Scientist: The target is Mediator of RNA polymerase II transcription subunit 21, from Kalmanozyma brasiliensis.

Target sequence: MQITTQGLIECGHRLRAIQTELAHSNAPQLAPLVDAIQNRENTVLRKVVERDQLRKTTLKPEDGQVERDEDEARERIKALDEEVKLVRTEIAELMQEVYAESVELQLAEG

Starting nanobody, numbered sequentially: EVQLVESGGGLVQAGGSLRLSCVASGIIVSRHILAWYRQPPGNERDWVATIVKRRGYYADSVKGRFTVSRDNAKNTLYLQMNSLEPEDTATYYCWDSKSQIWGQGTLVTVSS

The two are predicted to dock like this:
């Protein structure tokens, strides 16, 4: 069975929709952080999809242009992997801010 | 009481720039998480940018063109908008998550 690029995009979209709905319903004070996190999650998904597509294309060399195309694809894959790491670091930082705000909201209510 | 007052909107040609301001009272801007949202005519409000401490986070449609920042001495949040496109036409709102207060909005119209 093939998990398609389109299937991964749809799963990511559905997850973001659920997270946004929960934030707006349960803790609207967190919405700007949740919006930023969901944007970053979508960026990760898009970059992973591009990387996986490049890996598939690189496995099917066609002619004498193949070595240059493979080198460019390898460099792009490496760049995408580094970009994903950076974006995931940003998500982790934003999640820490969500936690800090949640604690502050509980103290204001208490 | 908390108030947020946006200004700086106007009519600009595509490719132009505008700087929006959001002057805050009743809060200390550096201690709050503030964001910009926009509402295009006849559409829902969309997230544009959030500032957390010194770092800005941006919707993909504005990344690289818009910069969020703040001036703590003036208790003011800014949105620098460059390379404006007609699709950026909207009323722009400042939002403080802690107080759940919106500003009144400032209209930006980008003509083709």

Colleague: All structures and binding effects here are predictions from modelled interfaces, not measurements.

Scientist: The first round changes binder tyrosine 57 to alanine in CDR2. The tyrosine rests against target Ala36, Arg40, Glu90 and Leu94. Does that reduce affinity?

Colleague: Yes, predicted affinity falls sharply, and no reliable pose emerges. A methyl group probably cannot fill the space the ring covers. The starting design remains the parent, the best so far, on which each round builds.

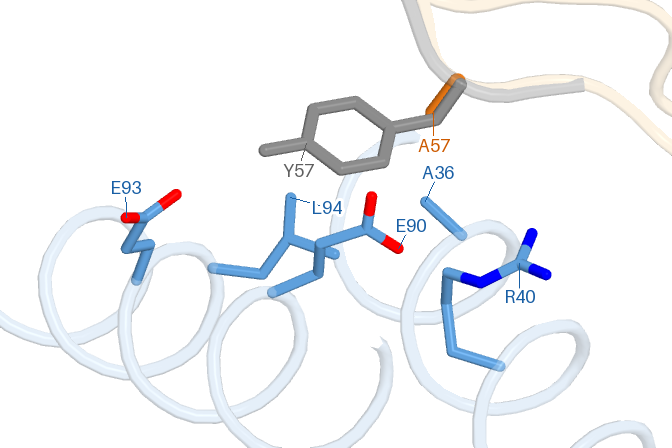
Tyrosine 57 to alanine, overlaid on the parent's pose near Ala36, Arg40, Glu90 and Leu94, with old side chain gray, new orange and target blue. Throughout, dashed lines are the polar contacts of just the one model drawn; the discussion ignores those that don't recur across predictions.

Scientist: Evaluate tyrosine 57 to arginine plus alanine 35 to isoleucine, where CDR1's Ala35 touches target Pro32. Better, worse or equivalent?

Colleague: A much worse binder, as modelled, with no dependable pose. Isoleucine may crowd the proline, or arginine may repel target Arg40; the pair doesn't separate them.

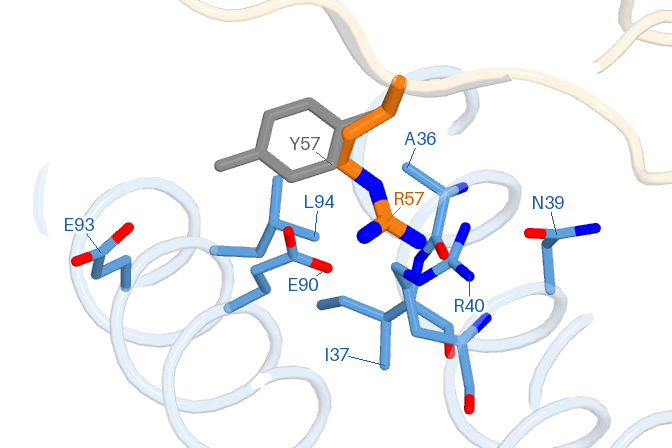
Tyrosine 57 to arginine, overlaid near target Arg40, Glu90 and Leu94.

Scientist: Does binding survive alanine 35 to lysine alone, at that Pro32 contact?

Colleague: No, it is predicted to weaken greatly, and the placement becomes uncertain. A snug nonpolar contact probably has no room for a long, charged side chain.

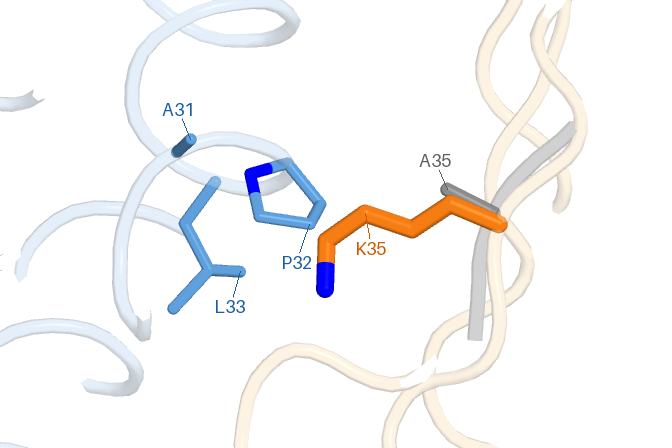
Alanine 35 to lysine, overlaid near target Pro32.

Scientist: Next come tyrosine 57 to serine and tyrosine 58 to serine. Tyr58, also in CDR2, only grazes target Asn39 and Arg40. Is the association less stable?

Colleague: Yes, the computed association is less stable. Ser57 hydrogen-bonds to target Glu90, Ser58's backbone bonds to Arg40, and binder Ile33 reaches Pro32. These apparently don't repay the lost packing on Ala36, Arg40 and Leu94.

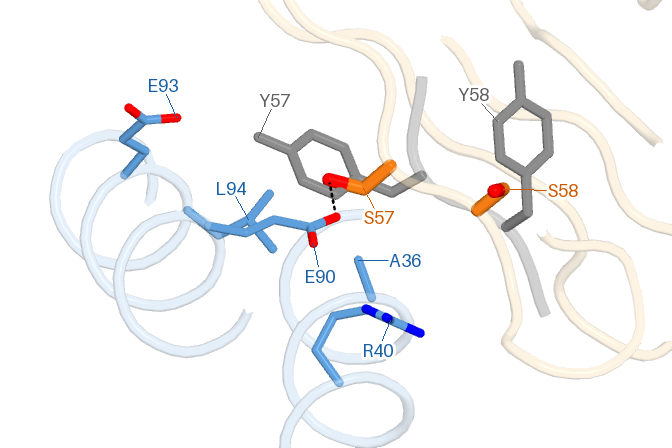
Tyrosines 57 and 58 to serine, near target Arg40, Glu90 and Leu94.

Scientist: What about tyrosine 57 to phenylalanine with tryptophan 95 to valine? Trp95, in CDR3, leans on target Pro32. Do they reduce affinity?

Colleague: No, they raise predicted affinity, and both enter the parent. Phe57 keeps target Glu90 and Leu94, while Val95 has no consistent contact. Binder Gln100 gains a hydrogen bond to target Pro28's backbone, and Ser97 stops packing against Gln29. The ring seems sufficient without its hydroxyl, though neither mutation can take sole credit.

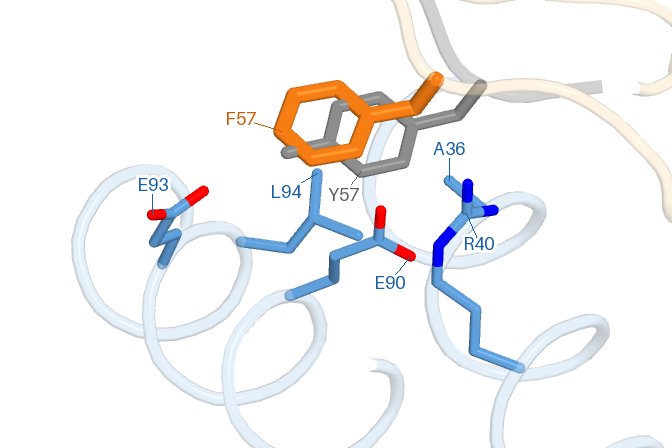
Tyrosine 57 to phenylalanine, near target Glu90 and Leu94.

Scientist: Evaluate arginine 55 to tyrosine with phenylalanine 57 to lysine. CDR2's Arg55 forms salt bridges with target Glu90 and Glu93, and Phe57 covers Glu90 and Leu94.

Colleague: A far worse binder in the prediction, with no settled pose. Losing the salt bridges, the ring or both could be responsible.

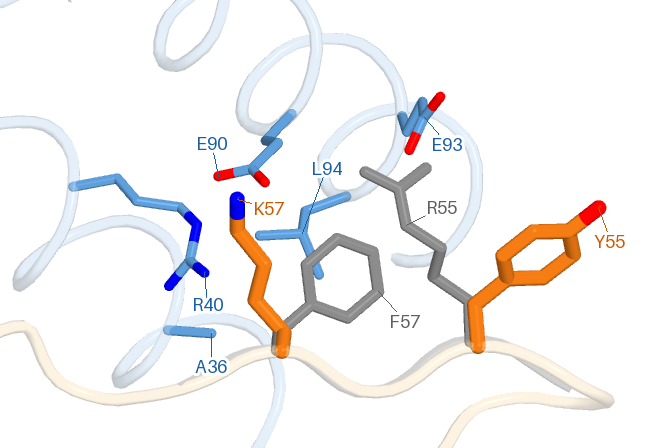
Arginine 55 to tyrosine and phenylalanine 57 to lysine, overlaid near target Glu90, Glu93 and Leu94.

Scientist: Does binding survive valine 52 to isoleucine intact? This CDR2 valine sits against target Glu97.

Colleague: Yes, predicted binding is about the same. Ile52 also reaches target Leu33, but binder Lys53 loses its salt bridge to Glu97, so the changes may cancel. The parent keeps valine.

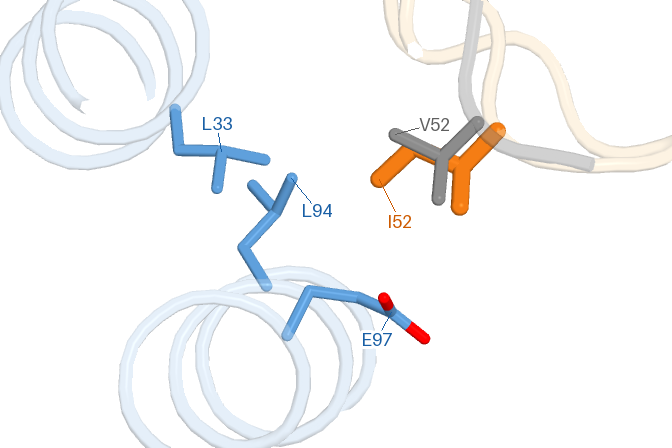
Valine 52 to isoleucine, near target Leu33 and Glu97.

Scientist: Now isoleucine 33 to arginine and serine 97 to threonine. CDR1's Ile33 touches target Leu33 and Glu101; CDR3's Ser97 touches Pro32 and hydrogen-bonds to Gln29's backbone. Is the association less stable?

Colleague: Yes, much less stable in the model, without a trustworthy pose. Arginine may suit the leucine poorly, or threonine's methyl may crowd the proline.

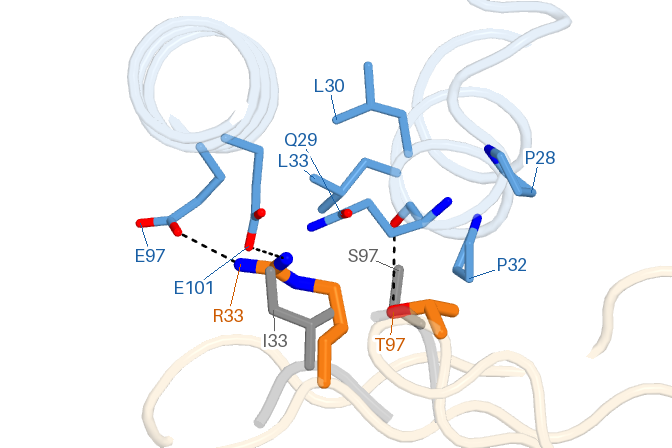
Isoleucine 33 to arginine and serine 97 to threonine, near target Gln29, Pro32, Leu33 and Glu101.

Scientist: Does arginine 55 to lysine, opposite target Glu90 and Glu93, reduce affinity?

Colleague: No, predicted affinity is essentially unchanged. Lysine keeps both salt bridges and lies against Glu90, suggesting that the charge matters more than its exact shape. Arginine stays.

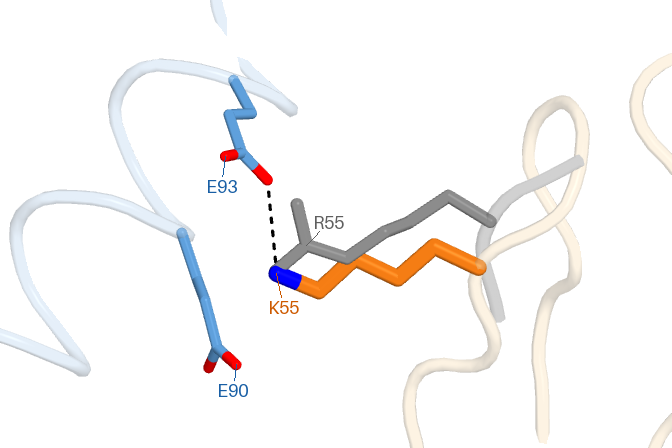
Arginine 55 to lysine, near target Glu90 and Glu93.

Scientist: Evaluate serine 97 to glutamate, where the serine meets target Gln29 and Pro32.

Colleague: A much worse binder, by prediction, with no clear placement. Glutamate cannot donate a side-chain hydrogen bond, and it probably brings negative charge too near target Glu101.

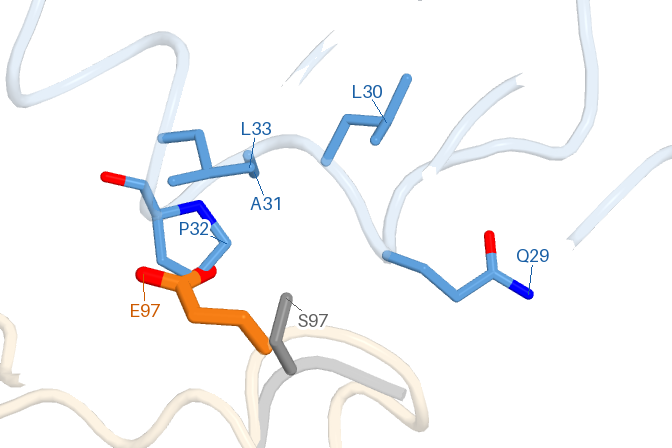
Serine 97 to glutamate, overlaid near target Gln29 and Pro32.

Scientist: Does binding survive isoleucine 33 to arginine with arginine 55 to glutamine? The old residues contact target Leu33 and Glu101, and Glu90 and Glu93, respectively.

Colleague: No, modelled binding weakens severely and the pose is unresolved. Neutral glutamine cannot form salt bridges, but Arg33 is again a suspect.

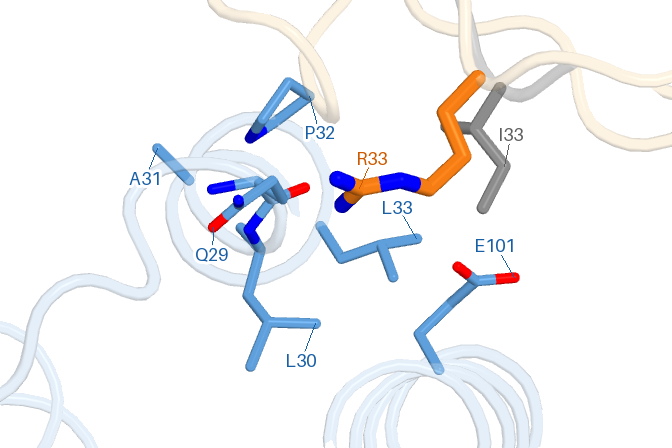
Isoleucine 33 to arginine, overlaid near target Leu33 and Glu101.

Scientist: Take alanine 35 to leucine with threonine 50 to tryptophan. Both old residues touch target Pro32, and CDR2's Thr50 hydrogen-bonds to its backbone. Is the association less stable?

Colleague: Yes, predicted stability drops steeply, with no convincing pose. Two larger side chains probably overfill the space around the proline, and the threonine hydroxyl is gone.

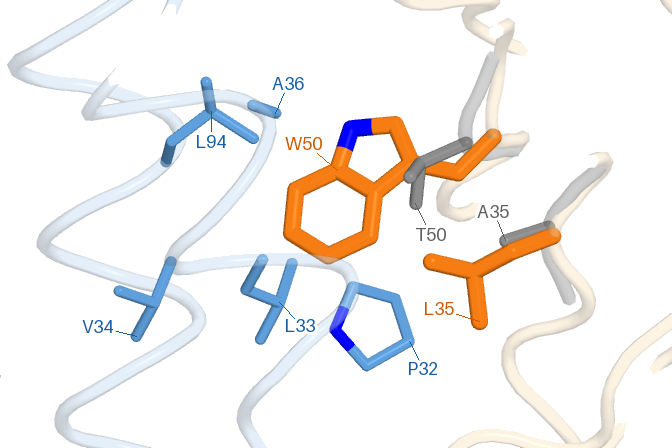
Alanine 35 to leucine and threonine 50 to tryptophan, overlaid near target Pro32 and Leu33.

Scientist: Does arginine 55 to phenylalanine alone, facing target Glu90 and Glu93, reduce affinity?

Colleague: Yes, computed affinity falls a long way, and no firm pose is found. Since lysine is tolerated, the missing positive charge is the likely cause.

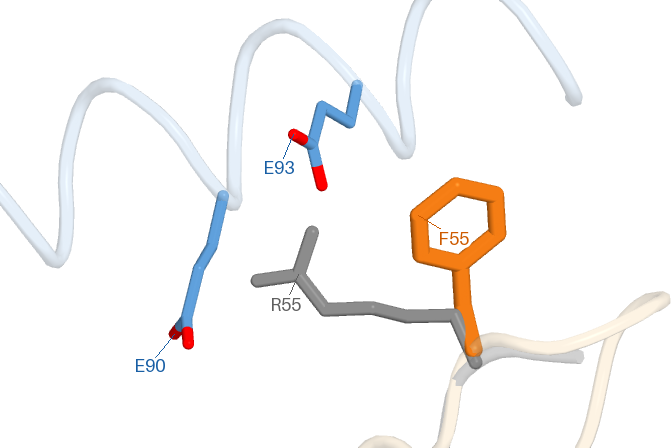
Arginine 55 to phenylalanine, overlaid near target Glu90 and Glu93.

Scientist: Evaluate valine 29 to isoleucine with serine 97 to asparagine. CDR1's Val29 has no regular target contact, while Ser97 meets target Gln29 and Pro32.

Colleague: A better binder, as predicted, and both join the parent. Asn97 keeps serine's contacts and adds a hydrogen bond to target Glu101, which also gains a salt bridge from binder Lys98. Unlike glutamate, the amide can donate to an acid. That plausibly explains the gain, though Ile29, still without steady contact, could help indirectly.

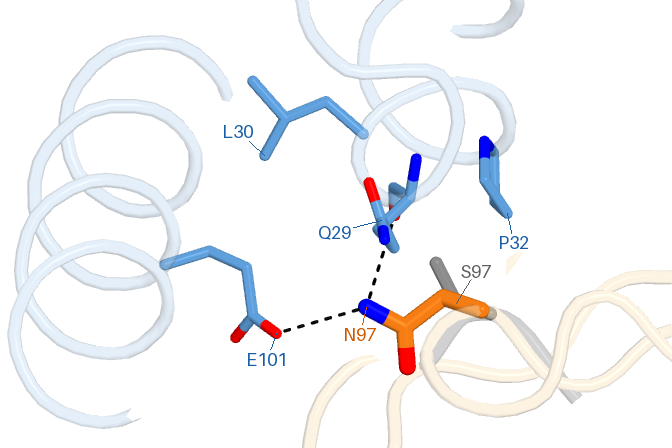
Serine 97 to asparagine, near target Gln29, Pro32 and Glu101.

Scientist: Does binding survive lysine 98 to arginine intact? This CDR3 lysine pairs with target Glu101 and Glu104.

Colleague: Yes, and it is predicted to improve, so Arg98 enters the parent. It bridges only to Glu101, while binder Asp60 gains a backbone hydrogen bond to target Asn39. The contacts don't clearly explain the gain.

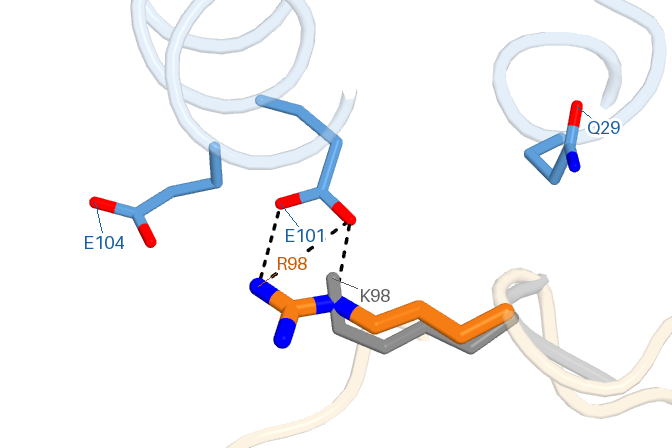
Lysine 98 to arginine, near target Glu101 and Glu104.

Scientist: Does isoleucine 33 to arginine by itself, against target Leu33 and Glu101, make the association less stable?

Colleague: Yes, far less stable in the model, with no credible pose. Despite the nearby glutamate, this site seems to need compact nonpolar packing. Arg33 could therefore account for both earlier losses involving it.

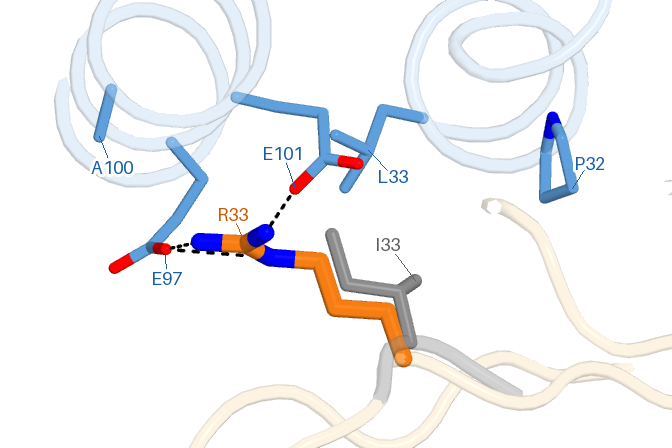
Isoleucine 33 to arginine, near target Leu33 and Glu101.

Scientist: Do arginine 55 to leucine and tyrosine 58 to phenylalanine reduce affinity? Arg55 pairs with target Glu90 and Glu93, and Tyr58's backbone bonds to Arg40.

Colleague: Yes, predicted affinity drops heavily, and the pose shifts. Leu55 lies against target Glu90 and Leu94, while Phe58 loses steady contact. Binder Trp47 and Val52 gain packing, but Ala35 leaves target Pro32 and Tyr37 leaves Asp35. The salt bridges may help hold the orientation, although Phe58 isn't tested alone.

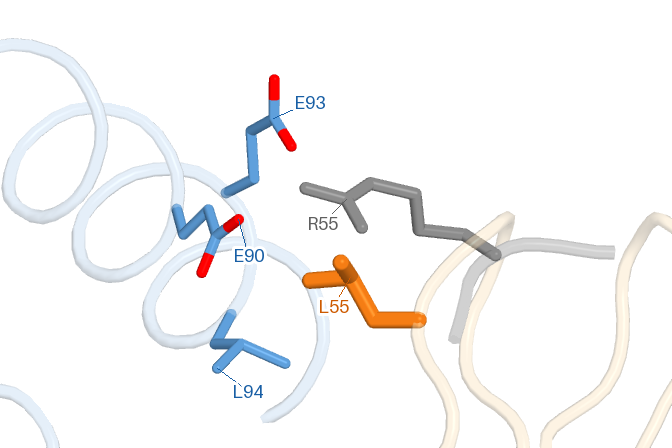
Arginine 55 to leucine, near target Glu90, Glu93 and Leu94.

Scientist: Evaluate threonine 50 to valine with asparagine 97 to tyrosine. Both old residues touch target Pro32; Thr50 bonds to its backbone, and Asn97 to Gln29's backbone and Glu101.

Colleague: A far worse binder in the prediction, with no assured pose. Valine lacks the bonding hydroxyl and tyrosine may be too bulky; either could be responsible.

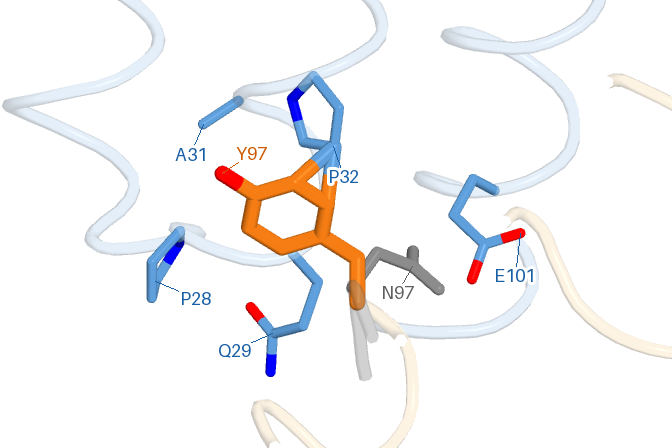
Asparagine 97 to tyrosine, near target Gln29, Pro32 and Glu101.

Scientist: Which design comes out best overall?

Colleague: The one carrying Ile29, Phe57, Val95, Asn97 and Arg98. It is predicted to bind far better than the start, with a confidently modelled interface.

Its sequence: EVQLVESGGGLVQAGGSLRLSCVASGIIISRHILAWYRQPPGNERDWVATIVKRRGFYADSVKGRFTVSRDNAKNTLYLQMNSLEPEDTATYYCVDNRSQIWGQGTLVTVSS

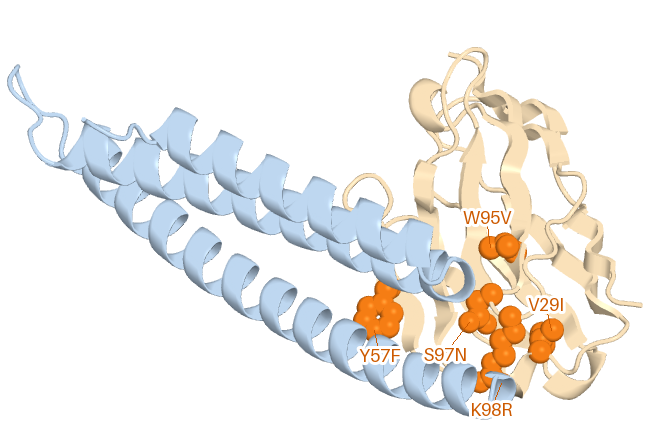
The final complex, target pale blue and binder pale orange, with side chains that differ from the start as orange spheres.

Scientist: What does this target want from a binder?

Colleague: The predictions favor a close fit around target Pro32 and Leu33: nonpolar Ile33, small Ala35 and hydrogen-bonding Thr50 on the binder. At target Glu90, Glu93 and Leu94, they favor arginine or lysine at binder position 55 beside an aromatic ring at 57. Toward target Gln29 and Glu101, they favor a small hydrogen-bond donor at 97, with asparagine in the best design, followed by arginine at 98. Position 52 accepts valine or isoleucine.

Framework residues also contribute, though no round changes them: binder Tyr37 and Trp47 meet target Asp35, and Asp60 pairs with Arg40 and Arg46. The predictions argue against arginine at binder position 33, bulk at 35, an acid at 97, and losing either the charge at 55 or the ring at 57.